# Reading a minibinder's interface with a DUF1858 protein

The starting design is a 91-residue minibinder that lays strand 3 along a loop of its target, a DUF1858 domain-containing protein, while helices 2 and 3 cover the neighbouring surface. All structures and changes in binding described here come from computation, not experiment.

Target sequence, possibly one domain of the protein: MKIQKTMTIGEIVRTYPQSPEILMRFGMGCVGCPSAQAETLEEAAMVHGINLEDLLQELNKAVE

Starting binder: SNAGVRAFEELFGAEIKELRIEGDNIYVEMDTGELYIFSYDVERVKEMAEEEIEFYKKRQALRGEPVDEKEIEFLKRFFKIAVEIARELNQ

Co-folded model of the target and the binder:
């Protein structure tokens, strides 16, 4: 998988142009603000109440 | 250059490489490679400010780290500038 749970939101959005829309659809209100960019995907899922496995699946489906 | 754009560059100590609107969002790419994204809708940016402060607090609790009031003030400053940029782009 190209996108892994240990990557930060900042890394993901800089690397994969499709990712901001997907992250926002899963309930992240701000994916490009300073606070959000420092979160790992795993932390973001916990903080925002998102199912990590579903989010990983959708992100990797979009970028592969 | 607009006052919001200059304030944004001052906040981060870097220059904006590209400022664009894509879909419902403003994308601010810095010359450092950092990418900042916020809503084109001014009222939504204001809502994002409140939400992000609460998420910051939740992340600090998750990490077992204290809330730093300087970080909250930084976030408030960021979103004040983001509101200004959004207003300038909506005129």
């Amino acid at each position: 998988m190209k996108i892994q749970k240990t990557m930060t939101i900042g890394e993901i959005v800089r690397t994969y142009p499709q990712s901001p829309e997907i992250l926002m659809r899963f309930g992240m209100g701000c994916v490009g603000c300073p606070s959000a960019q420092a979160e790992t995907l795993e932390e973001a899922a916990m903080v925002h109440g998102i199912n990590l496995e579903d989010l990983l699946q959708e992100l990797n489906k979009a970028v592969e | 250059s607009n006052a919001g754009v200059r304030a944004f560059e001052e906040l981060f100590g870097a220059e904006i490489k590209e400022l664009r609107i894509e879909g419902d969002n403003i994308y601010v790419e810095m010359d450092t490679g950092e990418l900042y994204i916020f809503s084109y809708d001014v009222e939504r940016v204001k809502e994002m400010a409140e939400e992000e402060i609460e998420f910051y607090k939740k992340r600090q609790a998750l990490r077992g780290e204290p809330v730093d009031e300087k970080e909250i003030e930084f976030l408030k400053r960021f979103f004040k500038i983001a509101v200004e940029i959004a207003r300038e782009l909506n005129q």

On strand 3, binder I37 forms a backbone hydrogen bond with target G32. Helix 2 runs from target C30 to a patch around target E39, E43 and V47, and helix 3 rests against target C33, P34 and S35. Each round applies its swaps to the current lead, initially this design. Residues belong to the binder unless labelled as the target's.

## The far end of helix 2

Round 1 tries F12L+L62K. F12, on helix 1, touches target P34, while L62 lies against target E43 and M46. The pair is predicted to be harmless but no help, so the lead stays. L12 loses steady contact, and K62 keeps target M46 without forming a salt bridge to the nearby glutamate. Neither lost contact seems essential.

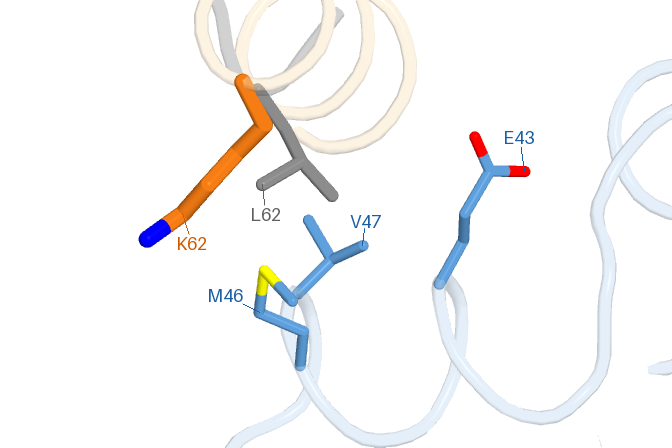
L62K beside target E43, M46 and V47, with the old side chain in gray, the new one in orange and target residues in blue. Each close-up shows one of several predicted models, with close polar atoms joined by dashes; the text follows the consensus of the predictions, so the two can differ.

Round 2 tests L62I alone, at the same spot over target E43 and M46. Predicted affinity is about the same, and leucine stays. Isoleucine touches target M46 and V47, which suggests that this patch accepts more than one side-chain shape.

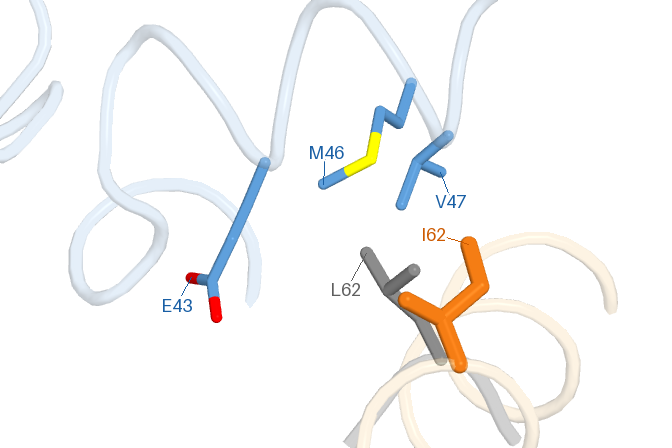
L62I with target E43, M46 and V47.

## Strand 3 and its surroundings

Round 3 combines E34K+L35N+F55N. E34 forms a salt bridge with target R14, L35 leans on that same arginine, and F55 on helix 2 covers target V47 and H48. The modelled interaction gets weaker, and the swaps are dropped. The salt bridge disappears, and N35 keeps only its backbone hydrogen bond to target Q37. N55 retains its neighbours and adds a hydrogen bond to target H48, so the losses on the strand are a plausible cause, though they are not isolated.

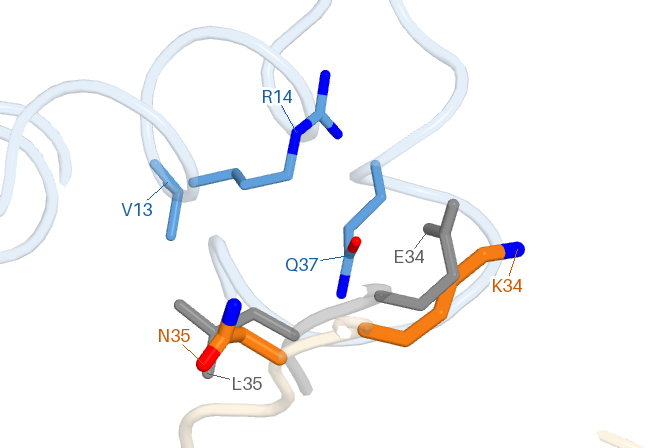
L35N and E34K near target V13, R14 and Q37.

In round 4 the swaps are F12L+Y36N+R44F. F12 meets target P34, Y36 spans target G32, P34 and Q37, and R44 on helix 2 grazes target G29. Predicted binding hardly moves, leaving the lead in place. N36 holds only target G32, while L12 and F44 make glancing contacts. The tyrosine ring appears dispensable in this setting.

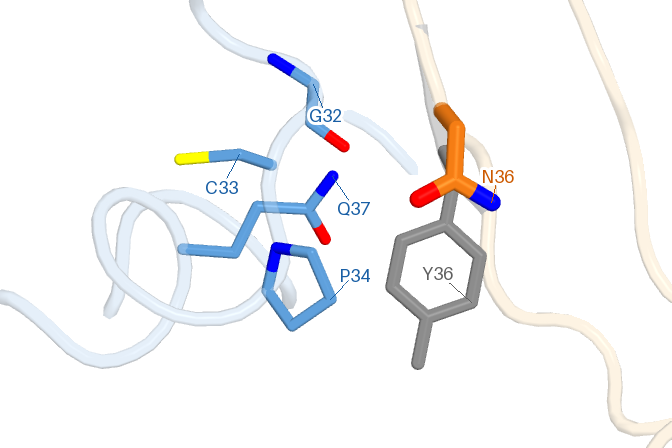
Y36N against target G32, C33, P34 and Q37.

Round 5 brings L35Y+Y36D+R59S. L35 sits against target R14 and Y36 against target G32, P34 and Q37, while R59 on helix 2 bonds to the backbone of target S35 and pairs with target E39. This variant is expected to be a weaker binder and is set aside. Its position on the target is too uncertain for contacts to explain why.

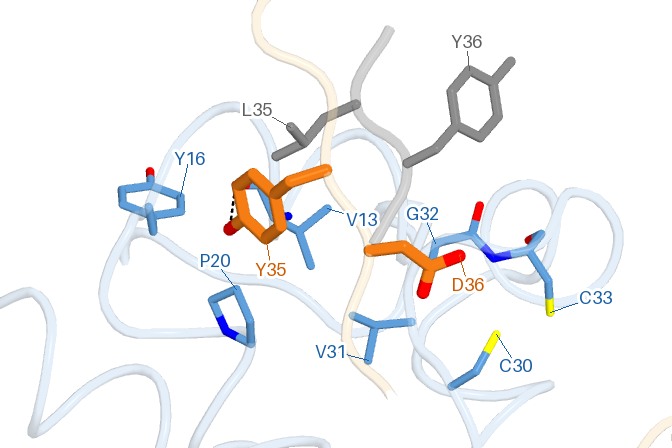
L35Y and Y36D with target V13, Y16, P20 and C30 through C33.

## Around target P34 and S35

Round 6 makes the swap Y56F at a helix 2 position with no lasting target contact. The modelled interaction is essentially unchanged, and so is the lead. F56 only brushes target S35, so the missing hydroxyl probably contributed little.

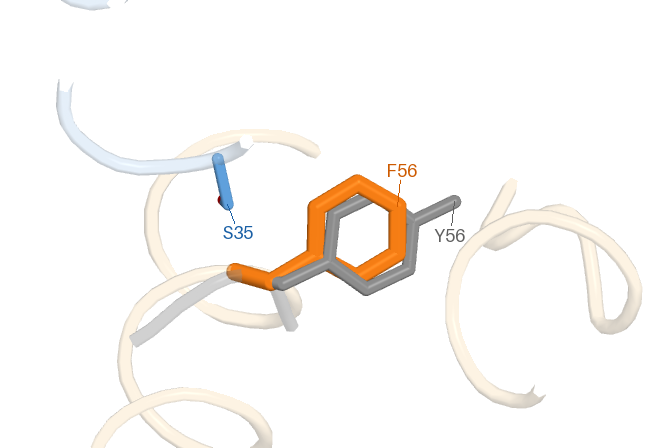
Y56F next to target S35.

Round 7 tries E71F on helix 3, where the glutamate also has no steady partner. Predicted affinity increases, and this becomes the current lead. F71 settles against target P34 and S35, and L75 now reaches that proline too. Aromatic rings stack well on proline, so the gain likely comes from burying more of it.

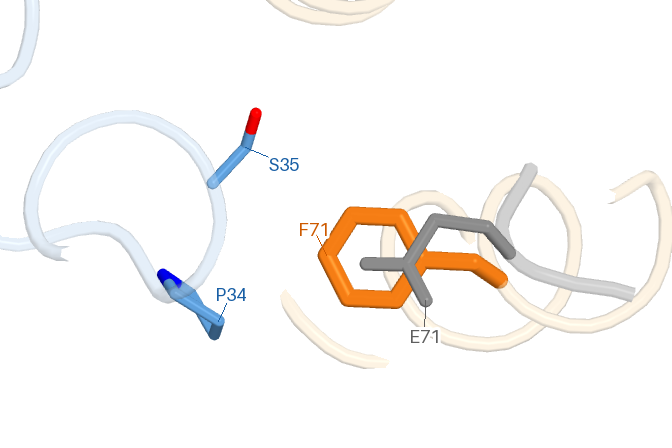
E71F beside target P34 and S35.

## The sheet and the middle of helix 2

Round 8 turns to strand 2 with N25T, where the asparagine rests on target M24. The swap is predicted to be harmless, but it is not carried forward. Threonine only skims the methionine, while I37 picks up target V13. Close contact at position 25 seems to matter little.

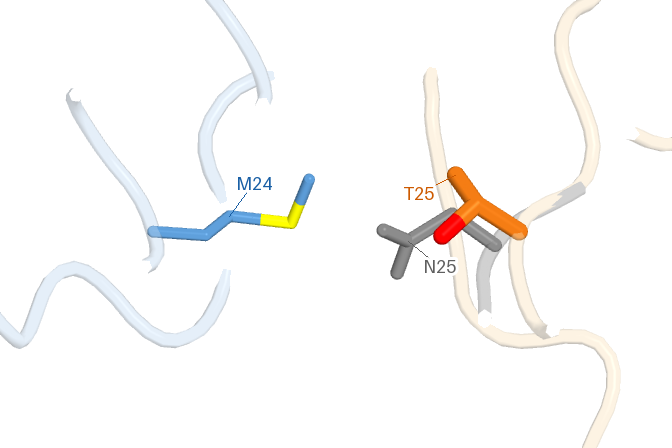
N25T alongside target M24.

Round 9 pairs E52L+F55T on helix 2. E52 lies across target C30 and C33, and F55 over target V47 and H48. Together they are predicted to impair binding, so neither is kept. L52 touches target C33 but not C30, and T55 keeps the phenylalanine's partners. A poorer fit at the cysteines is possible, but the effects of the swaps cannot be separated.

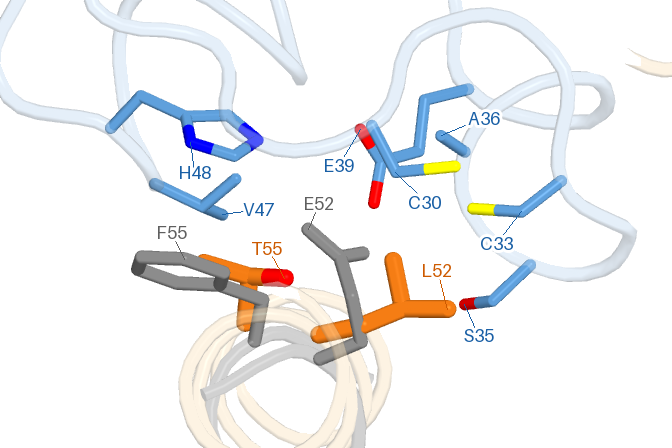
E52L and F55T among target C30, C33, S35, E39, V47 and H48.

Round 10 applies Y36F+I37A+F78H. In the current lead, Y36 touches target P34, I37 nestles among target P20, V31 and G32, and F78 on helix 3 covers target C33 and P34. Predicted affinity decreases, and the lead stands. F36 moves to target G32, A37 shifts its backbone bond to target V31, and H78 loses target C33. The strand's salt bridge to target R14 and hydrogen bond to target Q37 also go, suggesting that the whole strand has slipped.

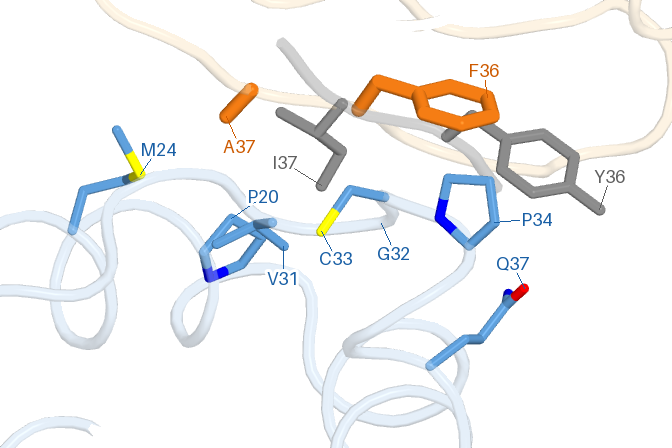
I37A and Y36F with target P20, M24, V31, G32, P34 and Q37.

Round 11 isolates L35Q. Here the leucine contacts target V13, and its backbone bonds to target Q37. The swap is predicted to be harmful and is discarded. Glutamine preserves the backbone bond but loses the side-chain packing, as asparagine did in round 3. A polar amide seems a poor substitute for leucine on this nonpolar surface.

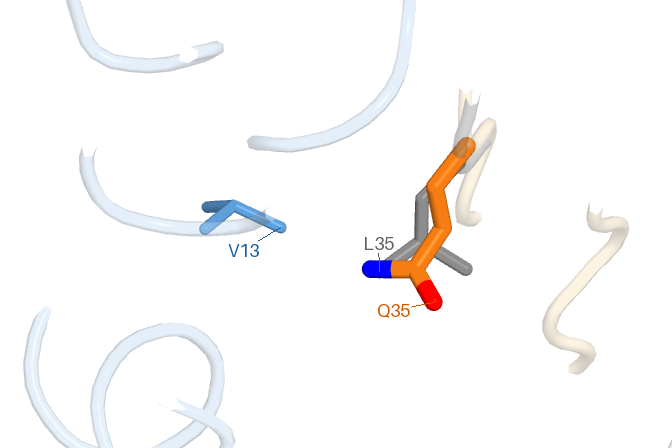
L35Q next to target V13.

## The face of helix 3

Round 12 tests F71H, changing the ring that lies on target P34 and S35. The modelled interaction gets weaker, so phenylalanine stays. Histidine merely grazes target S35, and L75 loses the proline. Taken with round 7, this suggests that the site favors a hydrophobic ring over polar side chains.

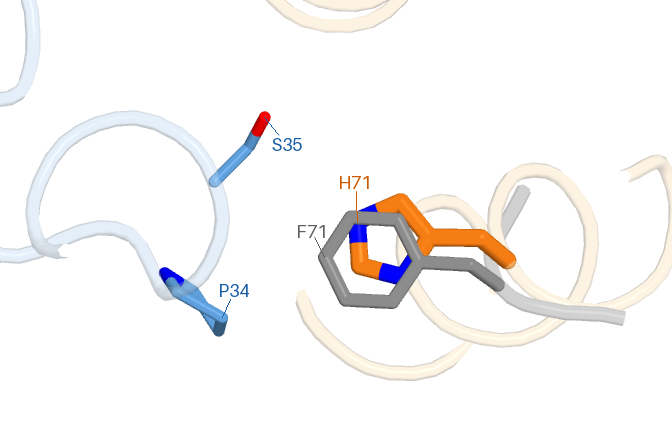
F71H beside target P34 and S35.

Round 13 combines E10R+F78Y. E10 on helix 1 has no regular target contact, whereas F78 covers target C33 and P34. The result is expected to be a stronger binder and takes over as the current lead. R10 finds no partner either, and Y78 keeps the same neighbours. The contacts do not explain the gain, and neither swap can claim it alone.

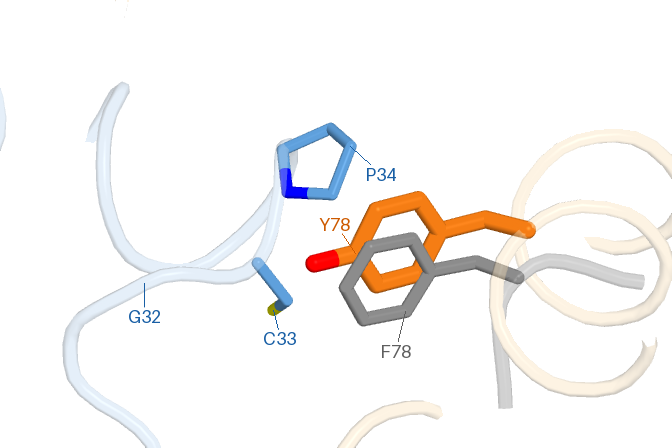
F78Y with target G32, C33 and P34.

Round 14 introduces Y36T+F79R. Y36 touches target P34, and F79 on helix 3 presses against target C30 and C33. Predicted affinity decreases sharply, and both swaps are dropped. R79 makes no stable contact, T36 only skims target G32 and Q37, and contacts from E34, I37 and E52 fall away. Since round 4 tolerated losing the Y36 ring, the likelier cause is putting a charge where phenylalanine covered the nonpolar cysteines, though that swap is not tested alone.

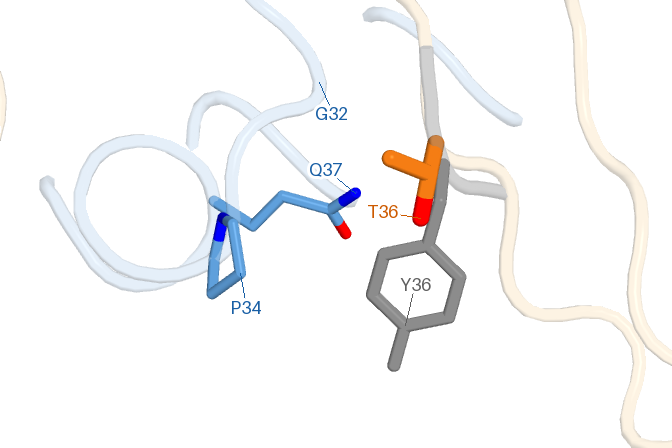
Y36T near target G32, P34 and Q37.

Round 15 makes the single swap Y78V at the ring over target C33 and P34. The modelled interaction gets much weaker, and tyrosine is retained. Valine still reaches the proline but not the cysteine, the same loss seen with histidine in round 10. It probably takes a broad ring to span both.

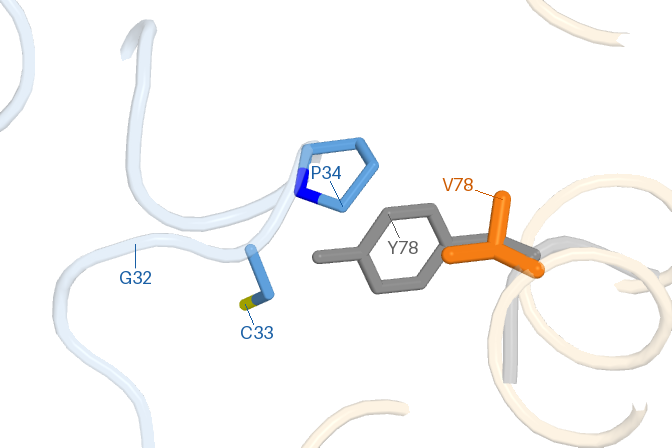
Y78V against target G32, C33 and P34.

## Along helix 2 and the neighbouring strands

Round 16 tries E52S+F55G+R59L. E52 touches target C30 and C33, F55 covers target V47 and H48, and R59 hydrogen-bonds to target S35 while leaning on target E39. The trio is predicted to improve binding and enters the current lead. S52 now hydrogen-bonds to target S35, L59 lies across target E39, E43 and V47, and G55 makes little contact. The swaps may cooperate, with serine taking over arginine's polar role and glycine leaving room for leucine to reach the valine.

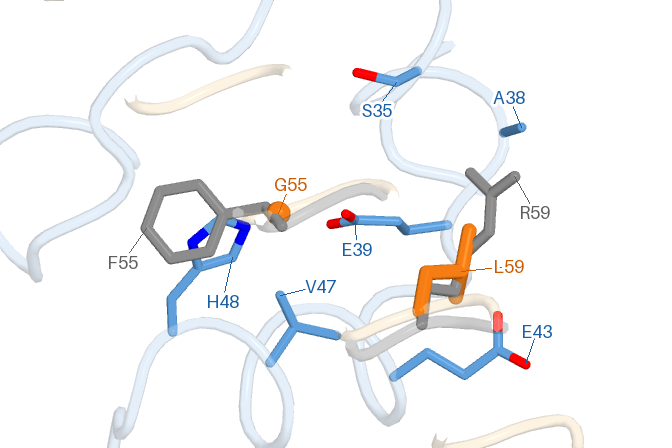
R59L and F55G among target S35, A38, E39, E43, V47 and H48.

In round 17 the set is Y27L+Y36H+L59V. Y27 on strand 2 brushes target P20, Y36 meets target P34 and Q37, and L59 spans target E39, E43 and V47. This design is expected to be a weaker binder and goes no further. L27 loses touch, H36 makes only faint contact, V59 falls short of target E43, and strand 3 lets go of target R14. Several small losses in packing may add up.

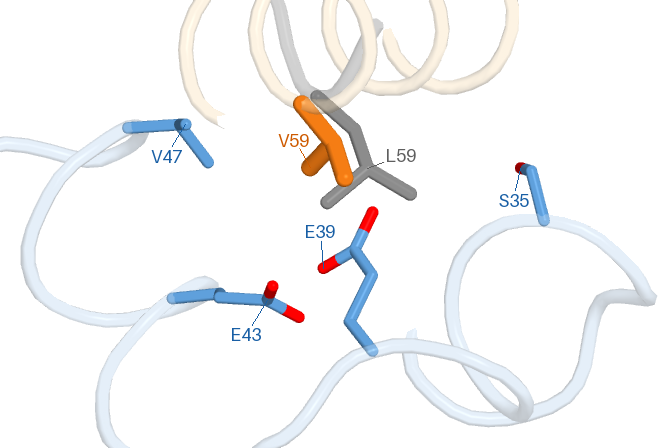
L59V with target S35, E39, E43 and V47.

Round 18 tests S39A, at a strand 3 position without a steady target partner. Predicted affinity holds level, and serine stays. Alanine makes no lasting contact either, which probably explains the lack of effect.

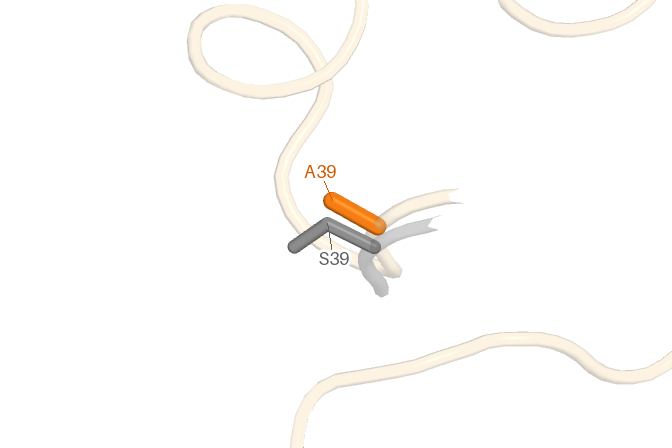
S39A, with no target residue close enough to draw.

Round 19 pairs E34P+M48Q. E34 forms the salt bridge with target R14, and M48 on helix 2 touches target C30. The pair is predicted to be helpful and is carried forward. The binder's new proline only grazes target R14, but Q48 hydrogen-bonds to the backbone of target G29. Y78 gains a bond to the backbone of target G32, and Y27 settles onto target P20. These additions may outweigh the lost salt bridge, though each swap's share is unknown.

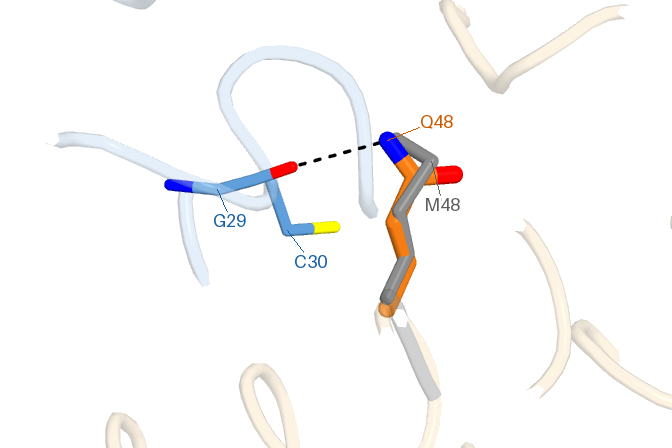
M48Q beside target G29 and C30.

## The whole interface

The best design is the lead from round 19, which carries E10R+E34P+M48Q+E52S+F55G+R59L+E71F+F78Y. It is expected to be a far stronger binder than the starting design, and its interface is predicted with confidence.

Final binder: SNAGVRAFERLFGAEIKELRIEGDNIYVEMDTGPLYIFSYDVERVKEQAEESIEGYKKLQALRGEPVDEKFIEFLKRYFKIAVEIARELNQ

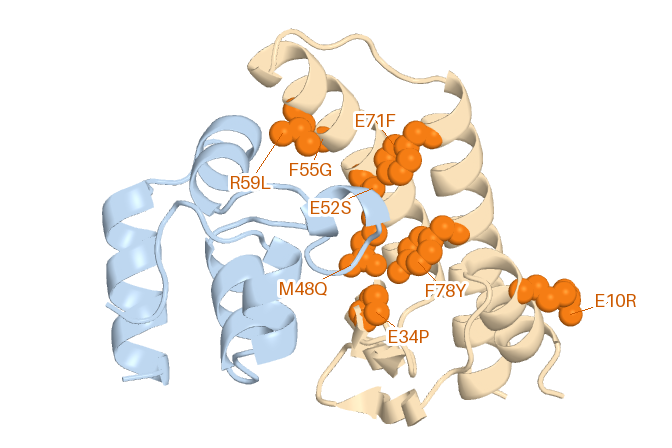
The final complex, with the target in pale blue, the binder in pale orange and side chains that differ from the start as orange spheres.

Above all, the predictions favor an aromatic face on helix 3 covering target C30, C33, P34 and S35. That means phenylalanine at binder position 71, a broad ring such as tyrosine at 78 and, on less direct evidence, phenylalanine at 79. On strand 3 they favor leucine at 35 and probably isoleucine at 37, which combine nonpolar packing with backbone hydrogen bonds.

On helix 2, the favored set is serine at 52, glycine at 55 and leucine at 59, supported only as a group. Glutamine at 48, reaching the target's loop backbone, is likewise supported together with proline at binder position 34. Positions 12, 25, 39, 56 and 62 tolerate the swaps tried, and the salt bridge to target R14 appears optional.

The predictions argue against polar amides at 35, histidine at 71, valine at 78 and probably a charge at 79. They favor a binder that keeps the target's cysteines and P34 under large, mostly nonpolar side chains and offers hydrogen bonds to the loop backbone beside them.